# An antibody Fv against a bacterial helix-turn-helix protein

The starting design was an antibody Fv seated against the helices of a bacterial helix-turn-helix conjugative transposon-like domain-containing protein.

Target sequence: MDKDQKHIPFAVIVAATNGDETAIQEILDFYDGYISKLSLRKLYDEYGNVYMVVDSELKGRIQAAVMDMIANFEIVVI

Starting design: VH: EVQLQQSGPVLVKPGASVKMSCKASGYTSTLYLFNWVKQSRGKSLEWLGLIIYQLESTTYNQKFRGKATLTVDKSSSTAYMELNSLTSEDSAVYYCARQDILIPYPSYWGQGTLVTVSA VL: DIVMTQSHKFMSTSVGDRVSITCKASQDIGDELAWFQQKPGQSPKLLIYSADDRFTGVPDRFTGSGSGTDFTFTISSVQAEDLAVYYCQQNYGQPETFGAGTKLELK

In silico complex, binder last:
Amino acid sequence: MDKDQKHIPFAVIVAATNGDETAIQEILDFYDGYISKLSLRKLYDEYGNVYMVVDSELKGRIQAAVMDMIANFEIVVI
Amino acid sequence: EVQLQQSGPVLVKPGASVKMSCKASGYTSTLYLFNWVKQSRGKSLEWLGLIIYQLESTTYNQKFRGKATLTVDKSSSTAYMELNSLTSEDSAVYYCARQDILIPYPSYWGQGTLVTVSA
Amino acid sequence: DIVMTQSHKFMSTSVGDRVSITCKASQDIGDELAWFQQKPGQSPKLLIYSADDRFTGVPDRFTGSGSGTDFTFTISSVQAEDLAVYYCQQNYGQPETFGAGTKLELK
Repeated sequence: MDKDQKHIPFAVIVAATNGDETAIQEILDFYDGYISKLSLRKLYDEYGNVYMVVDSELKGRIQAAVMDMIANFEIVVI
Repeated sequence: EVQLQQSGPVLVKPGASVKMSCKASGYTSTLYLFNWVKQSRGKSLEWLGLIIYQLESTTYNQKFRGKATLTVDKSSSTAYMELNSLTSEDSAVYYCARQDILIPYPSYWGQGTLVTVSA
Repeated sequence: DIVMTQSHKFMSTSVGDRVSITCKASQDIGDELAWFQQKPGQSPKLLIYSADDRFTGVPDRFTGSGSGTDFTFTISSVQAEDLAVYYCQQNYGQPETFGAGTKLELK
């Protein structure tokens, strides 16, 4: 997906729900900044300063849960 | 329709702890999280942290680390927040707000729990 | 922490008027800003997210604009039910932070 897109195209959503790996990756890329923020954890240096780093295991768990949600998504016209 | 029912108002003495609940109903999303937000009288809203319901992963505002503890009970679709070592500065309305993981803002809010810490 | 500043605590208006509420971030937050409405005795309600996207069910008289540090929330034709406190909120950084609120009143 284009980095400047504000919304995921409907066709990408439909393709992702049908298991299209490229479309699924586009959705994960679209949300990457947000998923990374949810995956932050604290590290402390020797001076007691706190730093926020991405927990790659947690990030992977969130990504997997998003992929599972997409795979079970039902498109409903309302 | 998503509904969040929070536990009722509490009146407690300084130094005590309180555990409040936020029960979700009417929704079947597979991935969501709860934000907790404090609103003191005459002050703005303060974010305390969040918990990802399905993963039980927590993130805390540093200001509230050690003060607030976030948990969930998956068997009852209920999120909890415990506040310890209460002081008059903890008197506020506390909201839980549910967020589907892919809508990165809290979309559905409970009615709030009023906590009053008597002097 | 990222400080969100709403310069007006109160704004007086009349039904049918256009009103704009501003919010300034202490650093560039891109478009990662939301607007909430809170009526007396009620919890906040999400109106605008990602600076200019209306949440589901929100009337089109409510609009948001801006990016970077300067954001504006506009009601094109104020209705009586729009009298509330309006908060901006950023989720670019942690902790997420809110402005102090702007109360919209009838004159």

All structures and binding outcomes here were computer predictions, not measurements. Numbering is sequential along each chain, and binder residues are labelled heavy or light.

The heavy chain supplied the hydrophobic contacts: heavy L33, L50 and I101 gathered around target L38, while CDR-H2 covered target L58, R61 and I62. CDR-H3 reached target Y31, Y34 and M69. The light chain made mostly polar contacts, with target K6, H7 and K37.

## The heavy loops on the target helices

The first mutant, heavy L33F/Q99F/P104V, was predicted to diminish binding. Heavy L33 had rested on target L38, while heavy Q99 hydrogen-bonded to target Y34 and heavy P104 lay against that ring. The mutant could not be placed reliably, so crowding by the phenylalanines was only a guess.

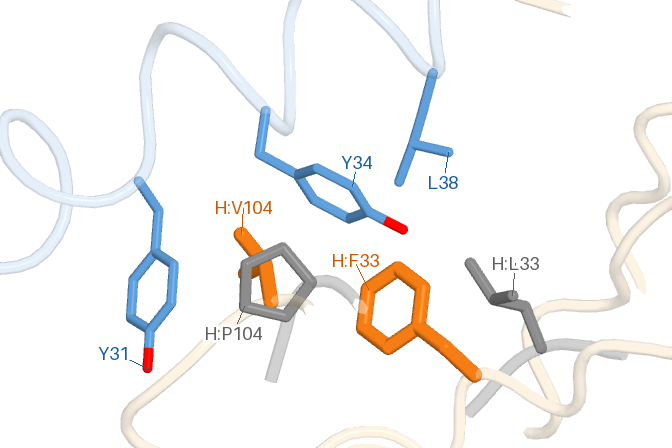
Heavy L33F/P104V near target Y31, Y34 and L38, with old side chains gray, new ones orange and target residues blue. Each close-up shows one of several predicted models, with close polar atoms joined by dashes; only those that persist from model to model count as bonds in the text.

Heavy T30M/L55E/S57L/I101Y was also predicted to diminish binding. It replaced heavy L55, which had touched target R61 and I62, and heavy I101, which had touched target L38 and M69. No trustworthy pose emerged to explain the loss, and the starting design remained the current lead.

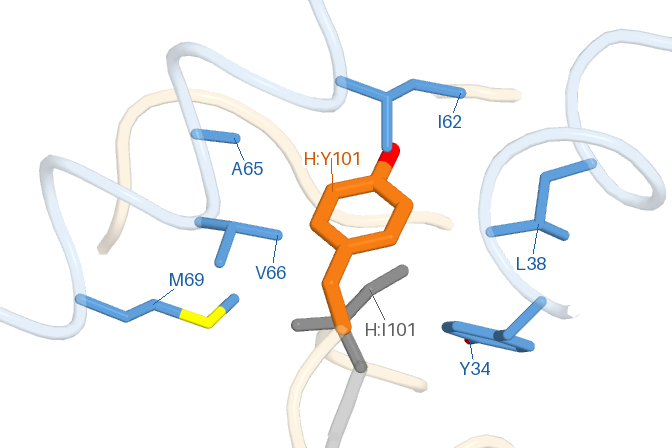
Heavy I101Y among target Y34, L38, I62, V66 and M69.

Heavy L55I/S57E with light E32Q was predicted to boost binding. Heavy S57 had simply leaned on target L58; glutamate kept that contact and formed salt bridges with target R41 and R61. Heavy I55 made a backbone hydrogen bond to target R61, and elsewhere light E96 paired with target K37. Light position 32 had no lasting contact either way. An acid between the arginines was the likeliest benefit, though it was not tested alone. All three edits were carried forward.

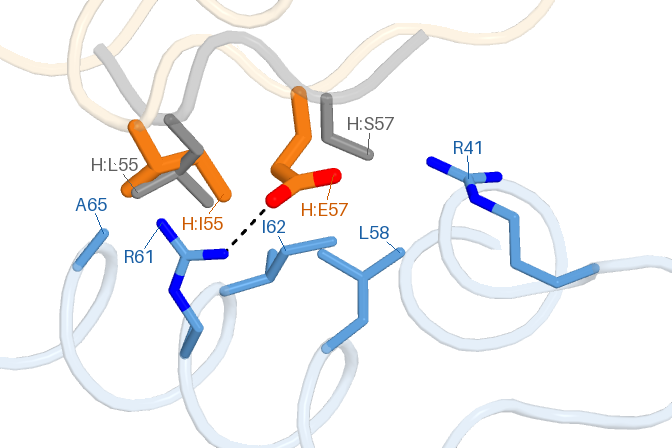
Heavy L55I/S57E beside target R41, L58, R61 and I62.

The single edit heavy Q99E boosted predicted binding further and joined the current lead. Glutamate preserved the hydrogen bond to target Y34 and also settled against its ring, although heavy L31 loosened from target A65, V66 and M69. A carboxylate generally accepts a hydrogen bond from tyrosine more strongly than an amide does, which may explain the gain.

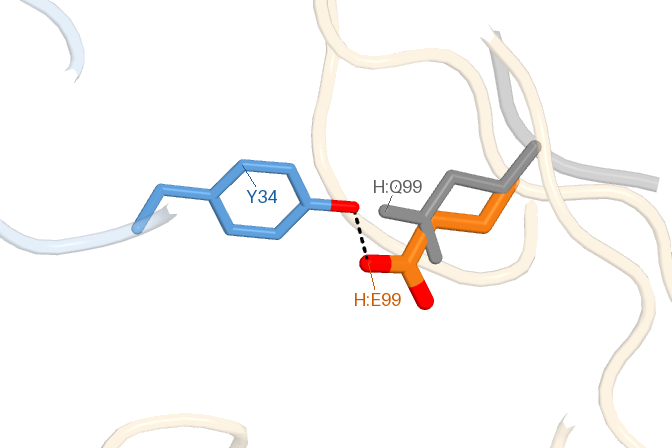
Heavy Q99E next to target Y34.

With heavy I55L/E57S and light P95V, predicted binding diminished. Heavy L55 lay against target R61 and I62 without the backbone hydrogen bond, and heavy S57 gave up the salt bridges to target R41 and R61. Light position 95 made no steady contact before or after. This reversal supported the case for the acid without isolating it.

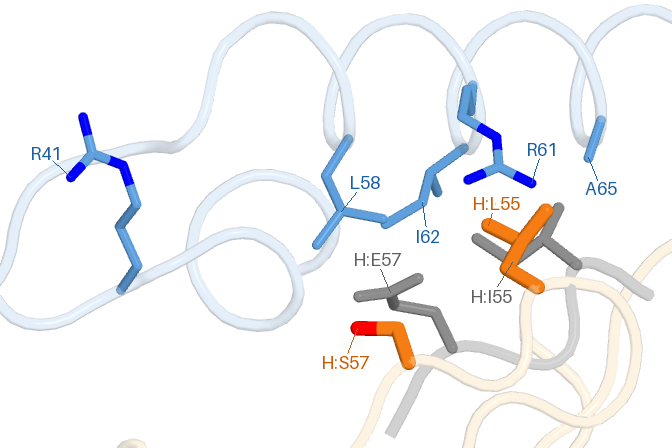
Heavy I55L/E57S beside target R41, L58, R61 and I62.

Heavy I101L, on its own, was predicted to diminish binding. Leucine touched target Y31, Y34 and M69 as isoleucine had, and even reached target V66, so the contacts did not explain the result. Perhaps isoleucine's branching near the backbone suited the loop's shape better.

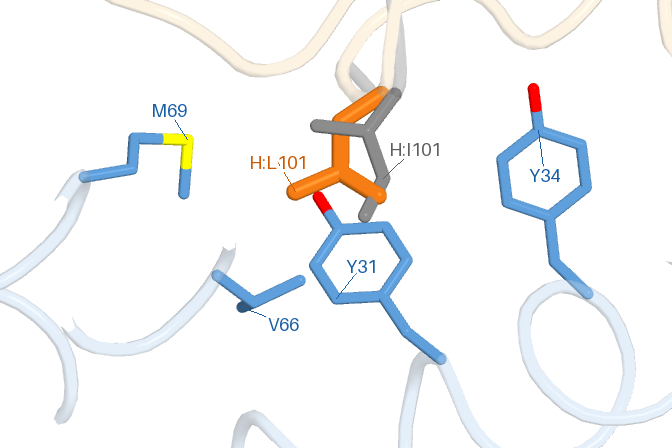
Heavy I101L among target Y31, Y34, V66 and M69.

## CDR-H3 and the surrounding rim

Heavy S29K/P104M with light D31S left predicted binding about the same. Heavy K29 formed a salt bridge with target E74, and heavy M104 spanned target Y31 and Y34, where proline had met only the latter. Meanwhile the light edit removed a salt bridge to target K6. Gains and losses may have cancelled, and the current lead stood.

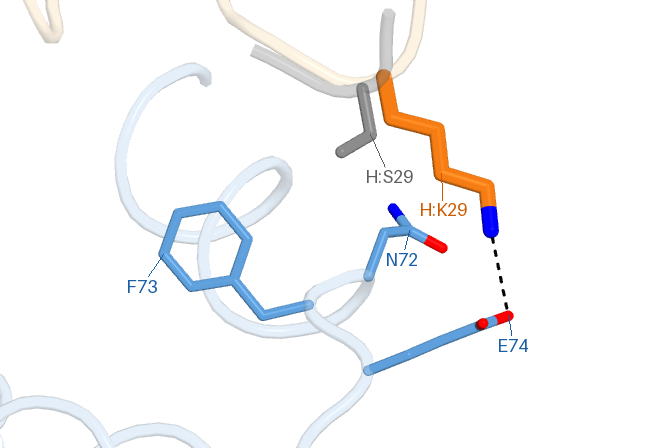
Heavy S29K near target N72, F73 and E74.

For heavy S29K/L50W/L102F/P104M, the prediction was a boost in binding. Heavy W50 kept leucine's contact with target L38 and extended to target K37. Heavy L102 had only grazed target Y31, whereas phenylalanine nestled against target M69 and F73. Heavy M104 again spanned target Y31 and Y34, but heavy K29 made no salt bridge this time. Fuller coverage of nonpolar surface plausibly helped, though no single edit could be credited. This mutant became the current lead.

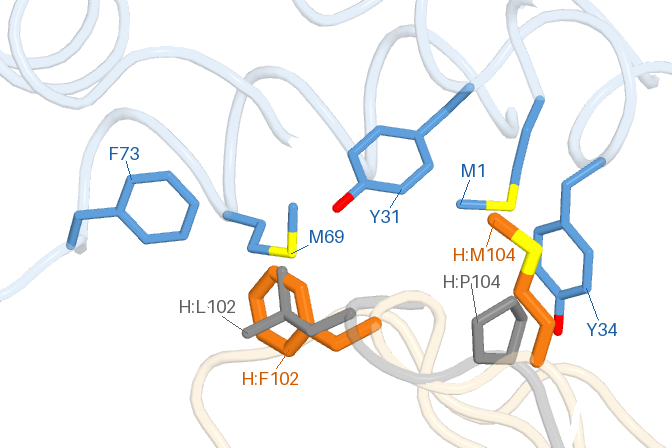
Heavy L102F/P104M with target Y31, Y34, M69 and F73.

Heavy I101N/F102S with light N91L was predicted to diminish binding, and the pose shifted. Heavy N101 lost target M69, heavy S102 let go of target M69 and F73, and light L91 lacked the backbone hydrogen bond to target K37. Small polar side chains were probably poor partners for the hydrophobic patch.

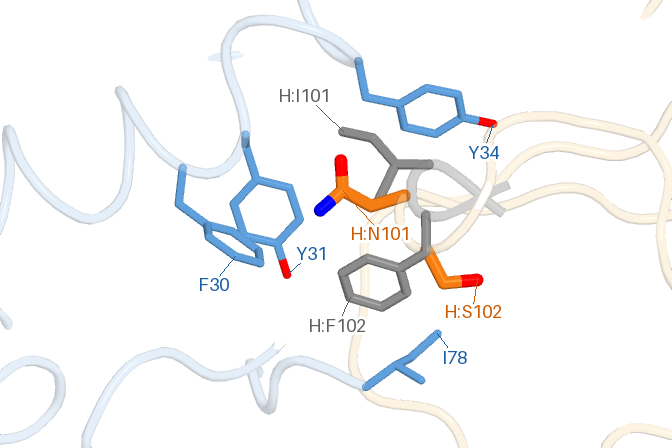
Heavy I101N/F102S near target F30, Y31, Y34 and I78, with the old binder overlaid on the new pose.

## CDR-L3, CDR-H2 and the target's basic residues

Heavy Y27I/L31Q/M104L with light N91S was predicted to diminish binding sharply. Local changes were modest: heavy Y27 and L31 had only skimmed the target, heavy L104 still met target Y31 and Y34, and light S91 kept the backbone bond to target K37. Elsewhere, heavy W50 left target K37, and heavy T58 and T59 lost their hydrogen bonds to target R41, suggesting indirect damage.

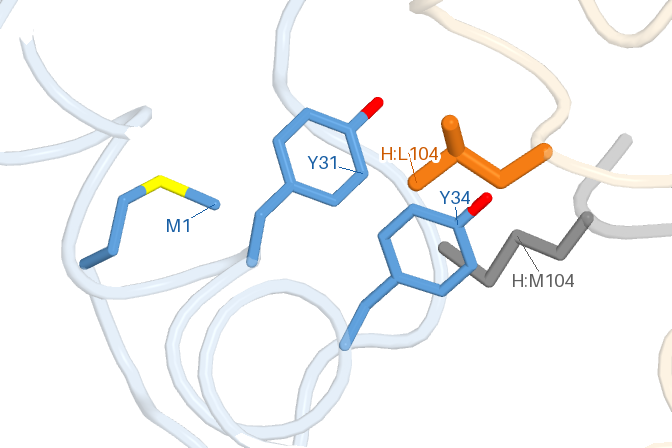
Heavy M104L beside target M1, Y31 and Y34.

Combining heavy T30V/T58D/E99M with light N91D also greatly diminished predicted binding. Light D91 gained a salt bridge to target K37, and heavy V30 closed on target M69. However, heavy M99 could not maintain the hydrogen bond to target Y34, and heavy D58 lost the backbone bond to target R41. The new charge pair apparently did not repay the losses.

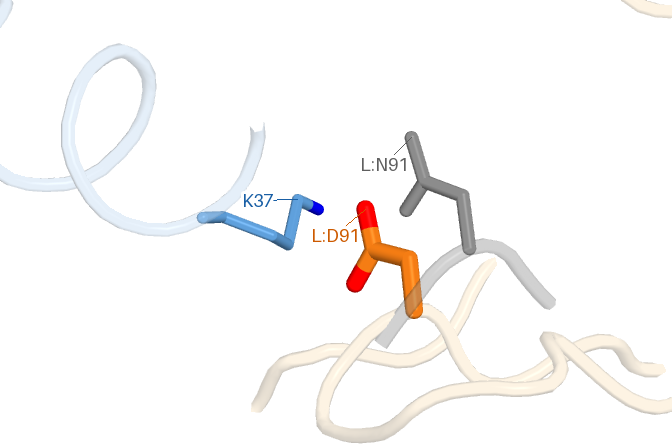
Light N91D next to target K37.

Heavy T30I/I55L/I103Q was predicted to diminish binding. Heavy I30 reached target M69 and V76, heavy L55 kept isoleucine's contacts, and heavy position 103 remained without a steady partner. The cost may have come through neighbours, since heavy I101 lost target Y31 and heavy F102 traded target F73 for target Y31 and V66.

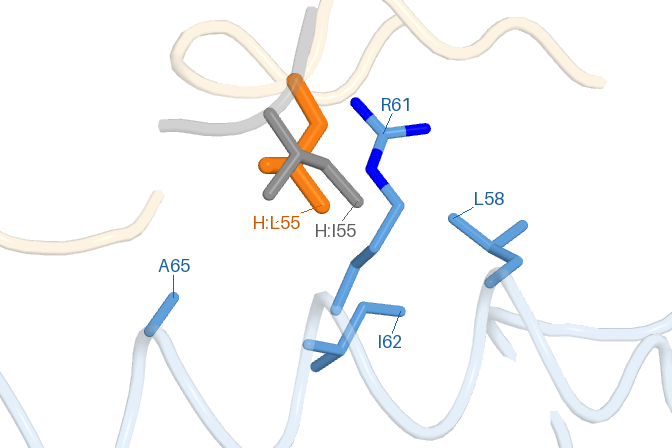
Heavy I55L near target L58, R61, I62 and A65.

Light N91Y alone diminished predicted binding. The hydrogen bond to target K37 ran through the backbone and survived, leaving the loss unexplained by contacts.

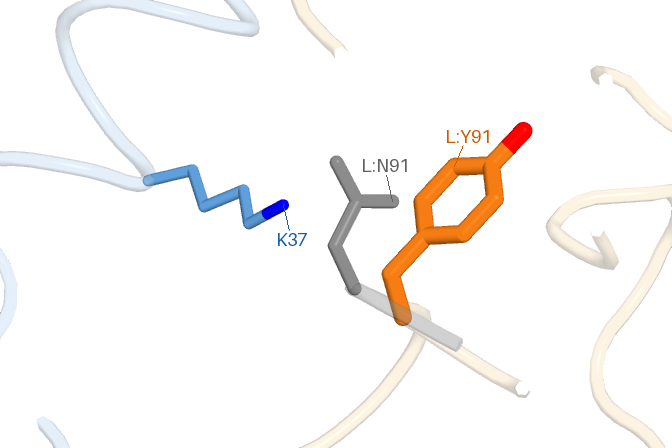
Light N91Y beside target K37.

With heavy L33M/F34I/I55L and light N91G, binding was predicted to diminish steeply. Heavy M33 still touched target L38, heavy position 34 stayed out of the interface, and light G91 retained the bond to target K37. CDR-H2, however, lost hydrogen bonds from heavy position 55 to target R61 and from heavy T58 and T59 to target R41. That loosening probably mattered, but could not be traced to one edit.

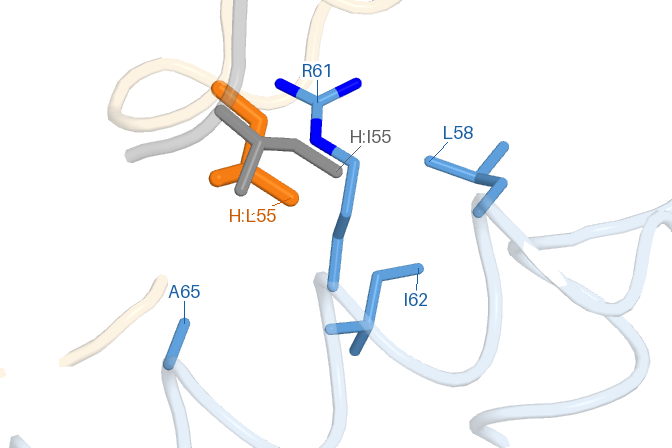
Heavy I55L with target L58, R61, I62 and A65.

Light D31S by itself made essentially no difference to predicted binding and was not kept. In the current lead the aspartate no longer held target K6, and serine found no partner either.

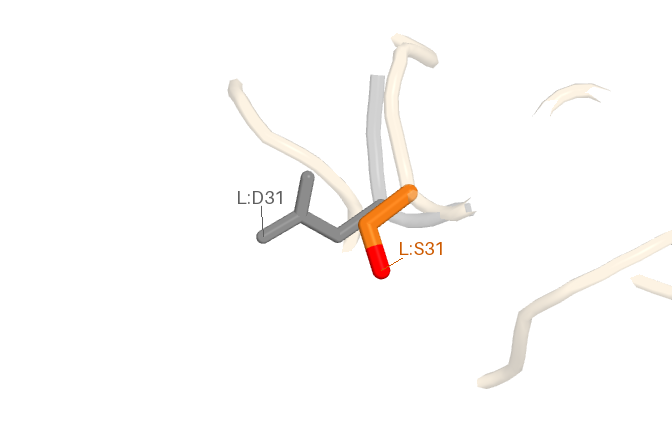
Light D31S, with no target residue close enough to draw.

Heavy E57Q/T58W/I101Y was predicted to diminish binding greatly. Neutral heavy Q57 stayed on target L58 but lost the salt bridges to target R41 and R61, and heavy positions 58 and 59 no longer hydrogen-bonded to target R41. Heavy Y101 met target Y34 and V66, abandoning target Y31 and M69. Both the charged and the hydrophobic regions seemed to suffer.

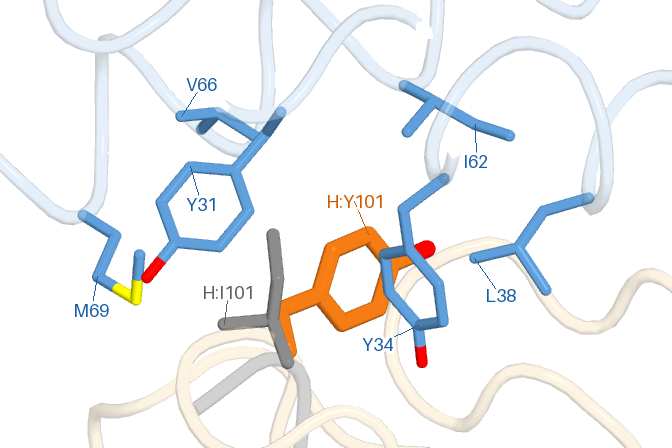
Heavy I101Y among target Y31, Y34, L38, V66 and M69.

## The whole interface

The best design carried heavy S29K/L50W/L55I/S57E/Q99E/L102F/P104M and light E32Q. Together these edits were predicted to boost binding far above the start, with a confidently modelled interface.

Final design: VH: EVQLQQSGPVLVKPGASVKMSCKASGYTKTLYLFNWVKQSRGKSLEWLGWIIYQIEETTYNQKFRGKATLTVDKSSSTAYMELNSLTSEDSAVYYCAREDIFIMYPSYWGQGTLVTVSA VL: DIVMTQSHKFMSTSVGDRVSITCKASQDIGDQLAWFQQKPGQSPKLLIYSADDRFTGVPDRFTGSGSGTDFTFTISSVQAEDLAVYYCQQNYGQPETFGAGTKLELK

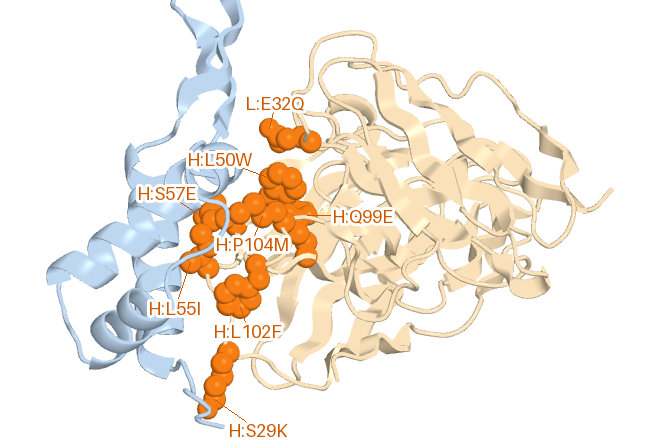
The final complex, with the target pale blue, the binder pale orange and side chains that differ from the start as orange spheres.

The predictions favored a hydrophobic centre with well-placed acids. Glutamate at heavy 99, facing target Y34, was the only gain isolated by a single edit. Glutamate at heavy 57 paired with target R41 and R61, supported by hydrogen bonds from heavy I55, T58 and T59. In the centre, the preferred residues were isoleucine at heavy 101 and, as a group, large nonpolar side chains at heavy 50, 102 and 104, together covering target Y31, Y34, L38, M69 and F73. Light N91 and E96 held target K37, whereas the acid at light 31 was dispensable.

The predictions argued against removing either heavy-chain glutamate, making heavy 101 and 102 polar, disturbing CDR-H2 near target R41, or replacing light N91, although most of that evidence came from combined edits. Even leucine in place of isoleucine at heavy 101 was disfavored, so shape appeared to count alongside hydrophobicity.